# Shaping a minibinder against 5-keto-2-deoxygluconokinase

The binder covers a largely hydrophobic strand of bacterial 5-keto-2-deoxygluconokinase, along with a pair of serines at the start of a helix and a loop bearing a tyrosine and acidic side chains. All structures and effects described here come from computational prediction of the interface, and none from measurement.

Target sequence: MNAAVKRLDVICIGRVAVDLYAQQIGSRLEDVASFAKYLGGSSGNVAFGTAIQGLKSAMLARVGDEHNGRFLRETLNRAGVDTEYLITDKSRLTALVMLGIKDQETFPLIFYRDNCADMALNA

Starting binder, 86 residues: SELLIVLEVDGMVVPLRIDDKGNITVDIDPKVMEAHKEKVLPIIEQGILILANSELLKRRGITITASKDKNGEVSVSMSVDPELNQ

Structure prediction before any mutation:
């Protein structure tokens, strides 16, 4: 029996970032005073969700060598995601996304991802 | 026996399945695949090449080999060395 094939159910390849959600719903993003911090990135959230469901999941991505990169690694680890393939990039910062909820159709976004770790996966 | 691979490139998510013989099934609605083929195929090729070059998987005894023939078609194989995979 090939144990390695059965030890991994899902490999997610893509980006992980920190999402900062505005806590003052209905406010302009200029007026928001506080944010909640979450795991962001579609593939990263798939890895999290599949691990919570009991699948053997791994995340292949890059994070920075700082507090946000550690937050992402620790968040994934707590869910049971294999982070051996999650690379700490010593030269780039972890990506951030700042998100607001102004109304049912208005969700302002600011992307702090210029030259950040998650964009370097191809290298 | 199948490995699910979820690729995310430029905001597009492409689910793939690879069986133990290296056959790839793209888990996208065929109409969507045909309509967006020029964007989706490079994403798949990029993801497979990233996996094929992954030193971390090789250290676990997992080897993914990808090649492109003269017609541009990609073939993928996956093998596991049980002596390295612990």
């Amino acid at each position: 029996m090939n144990a390695a094939v059965k030890r991994l159910d899902v490999i997610c390849i893509g980006r992980v970032a920190v999402d900062l959600y505005a806590q003052q719903i209905g406010s302009r993003l200029e007026d928001v005073a506080s944010f909640a911090k979450y795991l962001g990135g579609s593939s990263g959230n798939v890895a999290f969700g599949t691990a919570i469901q009991g699948l053997k999941s791994a995340m292949l991505a890059r994070v920075g060598d700082e507090h946000n990169g550690r937050f992402l690694r620790e968040t994934l680890n707590r869910a049971g995601v294999d982070t051996e393939y999650l690379i700490t990039d010593k030269s780039r910062l972890t990506a951030l996304v700042m998100l607001g909820i102004k109304d049912q159709e208005t969700f302002p976004l600011i992307f702090y991802r210029d030259n950040c770790a998650d964009m370097a996966l191809n290298a | 026996s199948e490995l699910l691979i979820v690729l995310e490139v430029d905001g597009m998510v492409v689910p793939l399945r690879i069986d133990d013989k290296g056959n790839i099934t793209v888990d996208i609605d065929p109409k969507v695949m045909e309509a967006h083929k020029e964007k989706v195929l490079p994403i798949i090729e990029q993801g497979i090449l990233i996996l094929a070059n992954s030193e971390l998987l090789k250290r676990r005894g997992i080897t993914i080999t990808a090649s492109k023939d003269k017609n541009g078609e990609v073939s993928v194989s996956m093998s596991v060395d049980p002596e390295l995979n612990q």

Each candidate is built on, and compared with, the template, meaning the best design so far. Residues belong to the binder unless marked as the target's.

## The first strand and second helix

What happens with tyrosine in place of Leu56, phenylalanine in place of Leu57 and tyrosine in place of Val80?

Prediction: The modelled interface deteriorates, and the template stays. Both leucines, in the second helix, rest against target Tyr85, while Val80 grazes target Val5. Aromatic rings may crowd this region, but the candidate has no reliable placement in which to check.

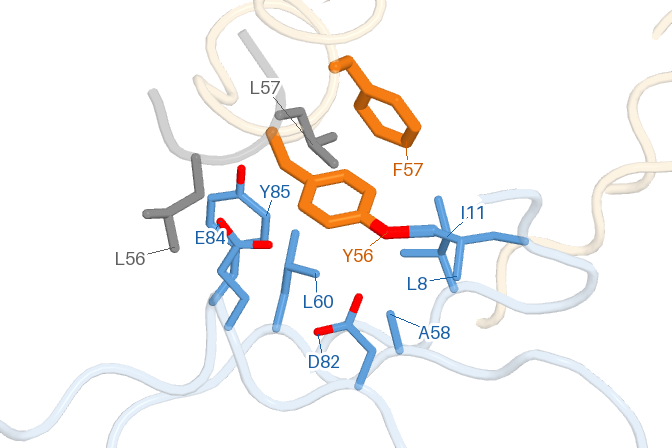
Tyrosine in place of Leu56 and phenylalanine in place of Leu57 near target Tyr85, with old side chains gray, new ones orange and target residues blue. Each close-up shows one of several predicted models, with close polar atoms joined by dashes; the description keeps to bonds found in a majority of the models.

What about serine in place of both Leu4 and Glu8?

Prediction: A predicted loss follows. In the template, these first-strand residues form backbone hydrogen bonds with the target strand. Leu4 also lies against target Val10, and Glu8 hydrogen-bonds to target Ser43. Serine can still pair through its backbone, so the candidate's uncertain placement may reflect lost side-chain contacts.

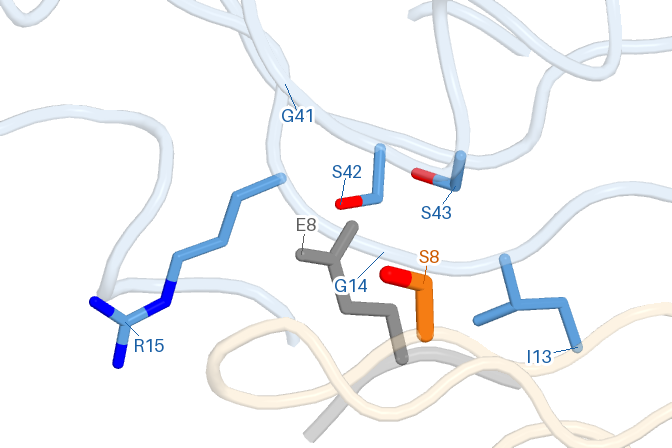
Serine in place of Glu8, beside target Ser42 and Ser43.

How does the binder fare with glutamate in place of Ile5, glutamine in place of Glu8 and tryptophan in place of Leu51?

Prediction: Predicted binding is greatly reduced. Leu51 sits against target Ile13, which Ile5 also brushes. New charge and bulk may suit that hydrophobic spot poorly, while glutamine removes the charge beside the target serines. No dependable arrangement emerges.

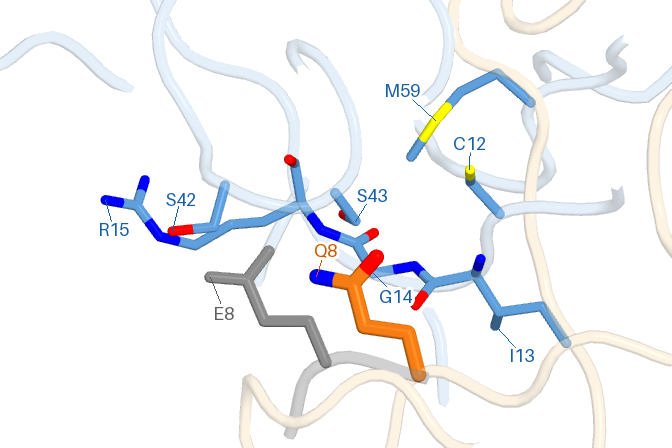
Glutamine in place of Glu8, overlaid on the earlier pose near target Ser42 and Ser43.

What follows from glutamate in place of Ser1 and serine in place of Leu7?

Prediction: The predicted loss is large, and the binder's position becomes uncertain. Ser1 has no lasting contact, whereas Leu7 covers target Ile13, so losing that hydrophobic cover is the likelier cause.

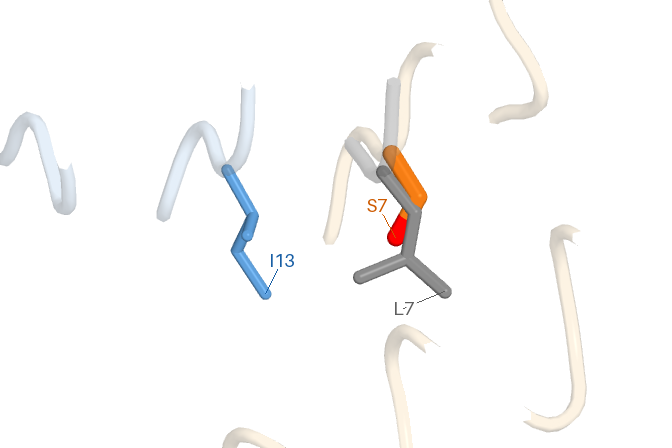
Serine in place of Leu7, next to target Ile13.

What if we combine phenylalanine in place of Leu4, valine in place of Leu56, leucine in place of Val74 and aspartate in place of Asn85?

Prediction: The modelled interface improves, and this candidate becomes the template. Phe4 keeps the backbone bonds to target Asp9 and Ile11 and the contact with target Val10. Val56 still meets target Tyr85, and Ile5 now settles against target Ile11. Neither Leu74 nor Asp85 holds a contact. A closer hydrophobic fit is plausible, though no single mutation can take the credit.

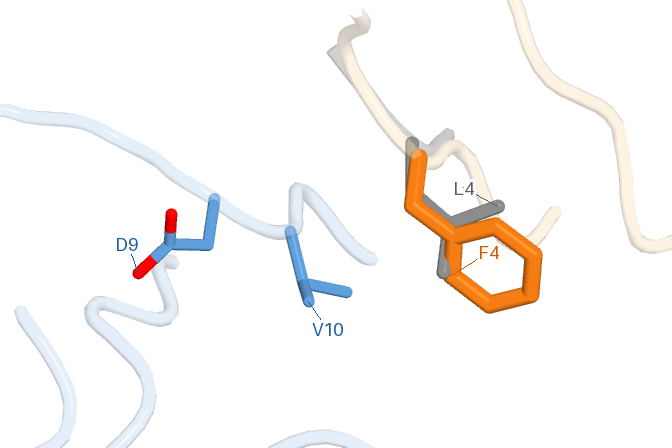
Phenylalanine in place of Leu4, beside target Asp9 and Val10.

## The first helix and the paired strands

Where do proline in place of Val6, histidine in place of Ile50 and methionine in place of Leu51 lead?

Prediction: The modelled interface deteriorates sharply, leaving no trustworthy pose. Val6 pairs with the backbone of target Ile11 and Ile13, and proline lacks the amide hydrogen that full pairing needs. The two helix mutations may also disturb packing around target Ile13.

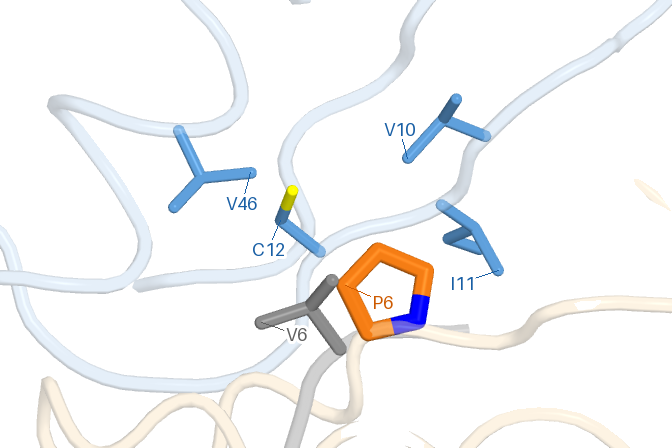
Proline in place of Val6, overlaid on the earlier pose near target Ile11 and Cys12.

What would you expect from valine in place of Leu3, aspartate in place of Glu8 and tyrosine in place of Gln86?

Prediction: A large predicted loss results. Leu3 reaches target Leu8 and Ile11, Glu8 reaches the target serines, and Gln86 has no steady partner. The shorter side chains at positions 3 and 8 may fit less well, although the pose is too uncertain to tell.

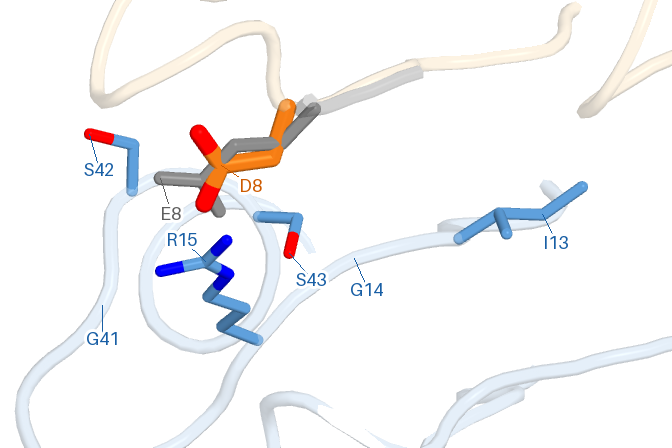
Aspartate in place of Glu8, near target Ser42 and Ser43.

And glutamine in place of Glu8, with glutamate in place of Leu51?

Prediction: Predicted binding falls steeply, and the binder cannot be placed reliably. Leu51 lies against target Ile11 and Ile13, where burying a carboxylate would probably be costly. Glutamine also removes a negative charge from beside the start of a target helix, where such charge is generally favorable.

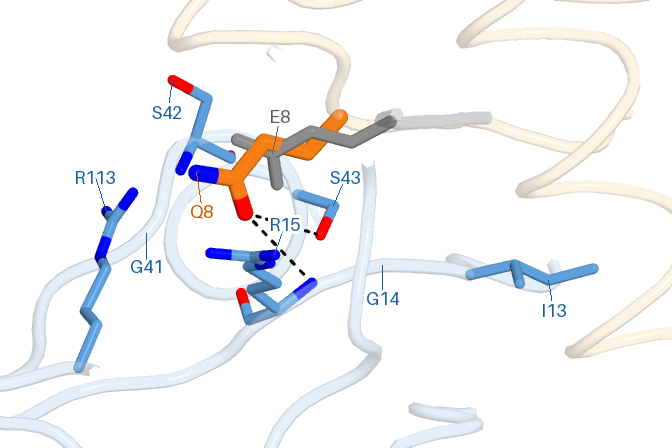
Glutamine in place of Glu8, with target Arg15, Ser42 and Ser43.

What comes of arginine in place of both Pro42 and Gln46, plus leucine in place of Ile50?

Prediction: There is a predicted gain, and all three mutations carry forward. Ile50 only skims target Ile13 and Leu60, whereas Leu50 nestles against target Ile13 and Leu121. Arg46 hydrogen-bonds to the backbone of target Leu121, a contact the glutamine lacks. Arg42 has no steady partner, though removing proline may help the helix.

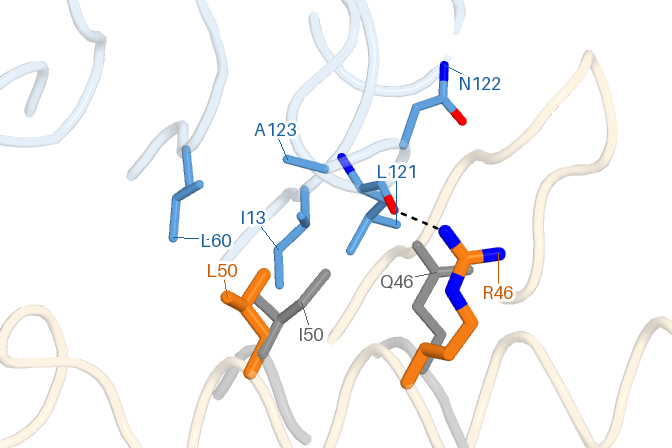
Leucine in place of Ile50 and arginine in place of Gln46, near target Ile13, Leu121 and Asn122.

## The helices and flanking loops

How about asparagine in place of Leu50, lysine in place of Val56 and tyrosine in place of Leu57?

Prediction: The modelled interface deteriorates greatly. In the template, Leu50 covers target Ile13 and Leu121, Val56 meets target Tyr85, and Leu57 brushes target Leu8. All three replacements add polarity against hydrophobic surfaces, which may explain why no clear pose emerges.

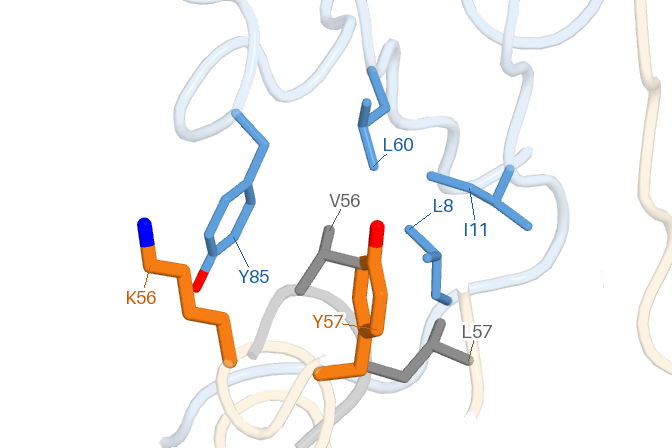
Lysine in place of Val56 and tyrosine in place of Leu57, overlaid on the earlier pose near target Leu8 and Tyr85.

What do valine in place of Phe4 and leucine in place of Arg59 do?

Prediction: They bring a large predicted loss. Val4 retains the backbone pairing and the contact with target Val10, but Leu59 cannot make Arg59's salt bridge to target Glu84. Ile5 and Leu51 also lose their packing against target Ile11. Both lost charge pairing and a looser fit may contribute.

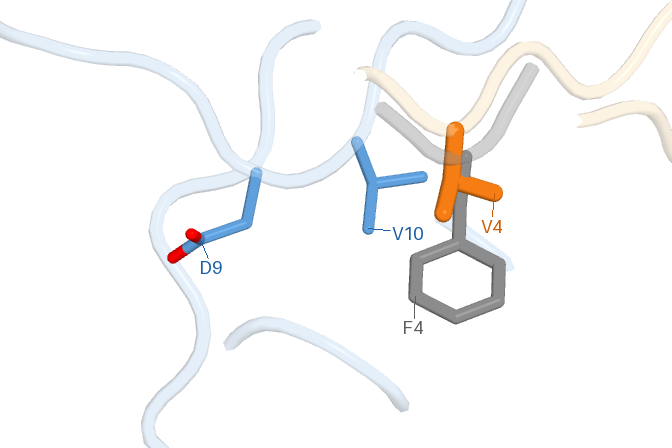
Valine in place of Phe4, beside target Asp9 and Val10.

What is the effect of aspartate in place of Leu41, glutamate in place of Ser79 and lysine in place of Leu84?

Prediction: Predicted binding is improved, giving a new template. None of the new side chains holds a target contact, and Leu84's light touch on target Val5, Lys6 and Arg7 disappears. The binder shifts, bringing Val6 against target Val46, Val56 against target Glu84 and Leu57 against target Tyr85. The effect seems indirect, and the contacts do not explain the shift.

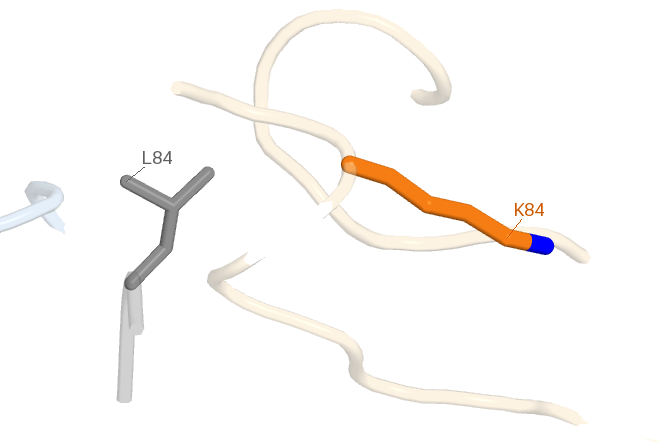
Lysine in place of Leu84, with the old binder overlaid on the new pose and no target residue near enough to draw.

## The first strand and its surroundings

What changes with methionine in place of Val9 and isoleucine in place of Val14?

Prediction: The modelled interface improves, and both mutations join the template. Neither valine has a steady contact; afterward, Met9 just grazes target Ile13 and Ile14 still has none. Neighboring Glu8, however, gains contact with target Arg15 and a hydrogen bond to the backbone of target Ser42. Its better seating may outweigh Val6 parting from target Val46.

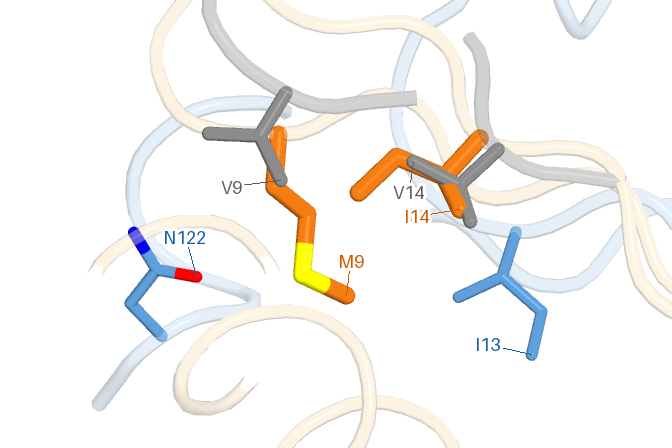
Methionine in place of Val9 and isoleucine in place of Val14, with target Ile13 and Asn122.

What about tyrosine in place of Leu3, phenylalanine in place of Ile5, lysine in place of Met9 and valine in place of Gln86?

Prediction: Predicted binding is much reduced, with no reliable placement. Leu3, Ile5 and Met9 line the hydrophobic stretch of target Leu8, Ile11 and Ile13, where rings or charge may fit badly. Gln86 bonds to target Lys6 through its backbone, which valine could in principle also do.

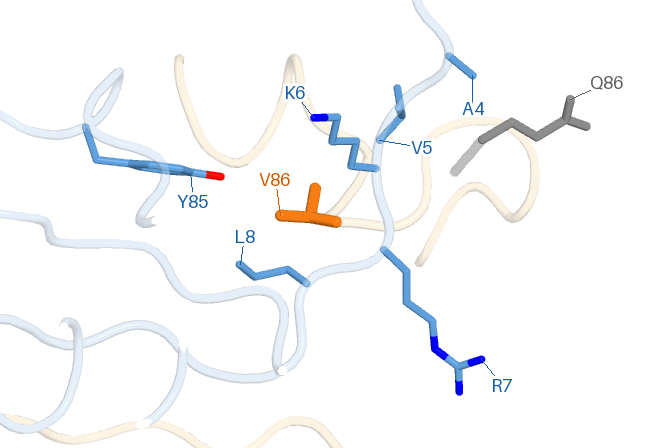
Valine in place of Gln86, overlaid on the earlier pose near target Lys6.

How do aspartate in place of Glu8, isoleucine in place of Leu50 and phenylalanine in place of Val56 compare with the template?

Prediction: The result is a predicted loss. Asp8 preserves the hydrogen bonds but loses packing against target Ser42, and position 50 trades target Leu121 for target Ile13. Phe56 spreads across target Leu8, Ala58, Asp82 and Tyr85, while Leu57 loses that tyrosine. Met9 settles onto target Ile13. These mixed changes identify no single cause.

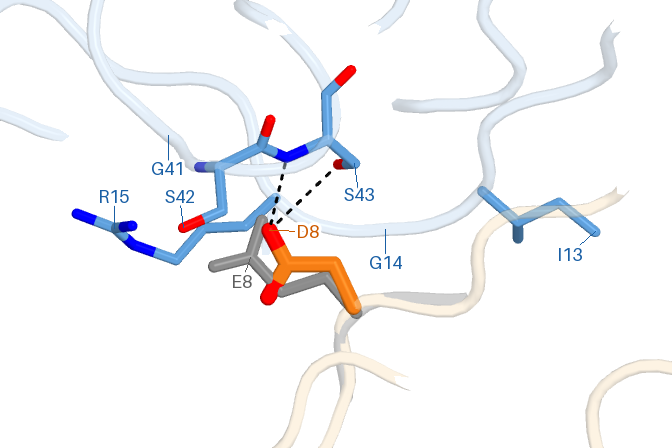
Aspartate in place of Glu8, among target Arg15, Ser42 and Ser43.

What if serine in place of Glu8 accompanies phenylalanine in place of Leu51?

Prediction: The modelled interface deteriorates severely, and the pose becomes uncertain. Serine is probably too short to reproduce Glu8's bonds to target Ser42 and Ser43. A rigid ring may also fit target Ile11 and Ile13 less well than leucine does.

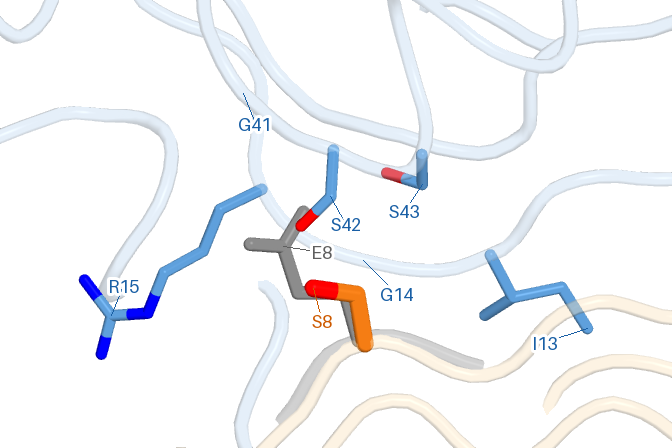
Serine in place of Glu8, facing target Arg15, Ser42 and Ser43.

## The strand, second helix and chain ends

Where do tyrosine in place of Leu7 and lysine in place of Val56 take us?

Prediction: The predicted loss is large. Tyr7 still meets target Ile13, and Lys56 keeps the contacts with target Glu84 and Tyr85, adding a hydrogen bond to that glutamate's backbone. Val6 regains target Val46, while Glu8 loses target Arg15. The contacts do not account for so large a drop.

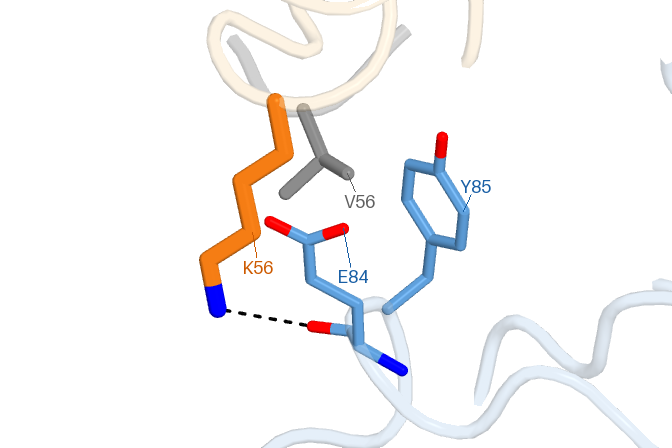
Lysine in place of Val56, beside target Glu84 and Tyr85.

What results from tyrosine in place of Ile5, isoleucine in place of Val6 and serine in place of both Glu8 and Leu57?

Prediction: Predicted binding is sharply reduced, leaving no dependable pose. The serines shorten side chains that reach target Ser43 and Tyr85, while the other mutations add bulk beside target Ile11 and Cys12. Either kind of change could be responsible.

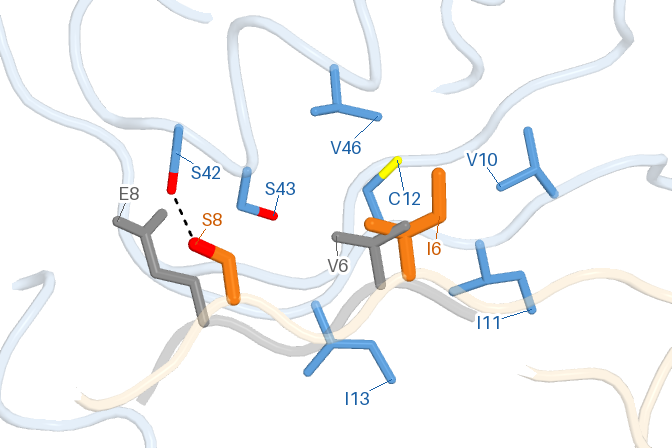
Serine in place of Glu8 and isoleucine in place of Val6, near target Cys12, Ser43 and Val46.

And what of aspartate in place of Ser1, leucine in place of Ile5 and tryptophan in place of Gln86?

Prediction: The modelled interface deteriorates, so the template stands. Trp86 lies against target Lys6 and Leu8, with its backbone bond moving from the former to the latter. Leu3 and Ile62 lose target Leu8, and Phe4 loses its backbone bond to target Asp9. Positions 1 and 5 shed only faint contacts. The tryptophan may gain its place at its neighbors' expense.

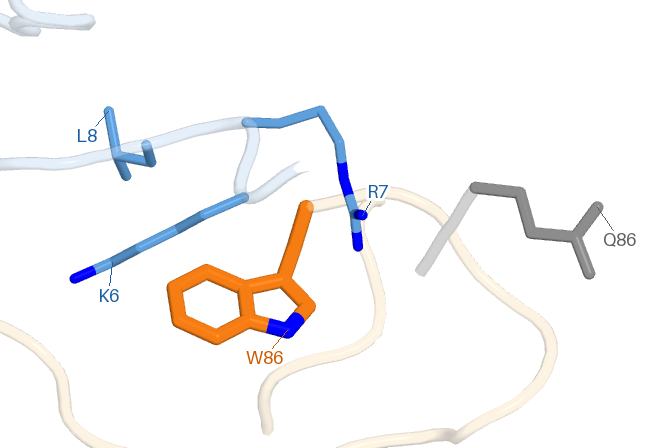
Tryptophan in place of Gln86 near target Lys6, Arg7 and Leu8, with the old binder overlaid on the new pose.

## The whole interface

The best design is the template completed by Met9 and Ile14. It also carries Phe4, Asp41, Arg42, Arg46, Leu50, Val56, Leu74, Glu79, Lys84 and Asp85. Its interface is confidently modelled and represents a large predicted gain over the start.

Final sequence: SELFIVLEMDGMVIPLRIDDKGNITVDIDPKVMEAHKEKVDRIIERGILLLANSEVLKRRGITITASKDKNGELSVSMEVDPEKDQ

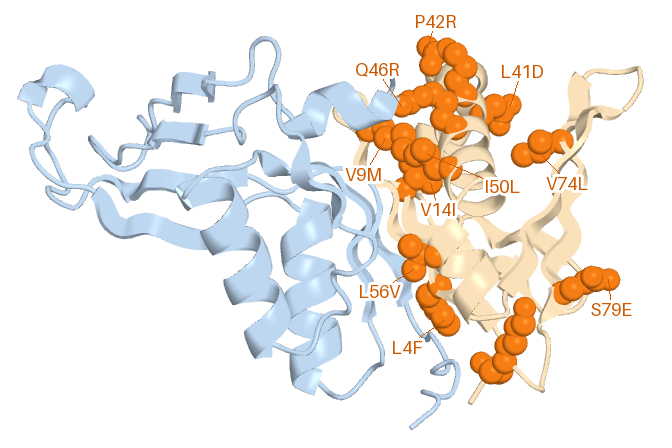
The final complex, with the target pale blue, the binder pale orange and side chains that differ from the start as orange spheres.

What does this target want from a binder? Because mutations always come in groups here, preferences at single positions are inferences. The predictions favor a strand paired with target Asp9, Ile11 and Ile13 through positions 4, 6 and 8. They favor a sizeable hydrophobic residue at 4, valine at 6 and glutamate at 8, reaching target Arg15, Ser42 and Ser43.

Around that strand, they favor leucines at 3, 7, 50 and 51 to cover target Leu8, Ile11, Ile13 and Leu121, with Arg46 against target Asn122. Aliphatic residues at 56 and 57 suit target Tyr85, while arginines at 59 and 60 complement the acidic patch of target Asp82 and Glu84.

The predictions disfavor candidates that put proline in the paired strand, replace Glu8 or Arg59, add polar groups at 7, 50, 51 or 56, or place aromatic rings at 3, 5, 51, 56 or 57.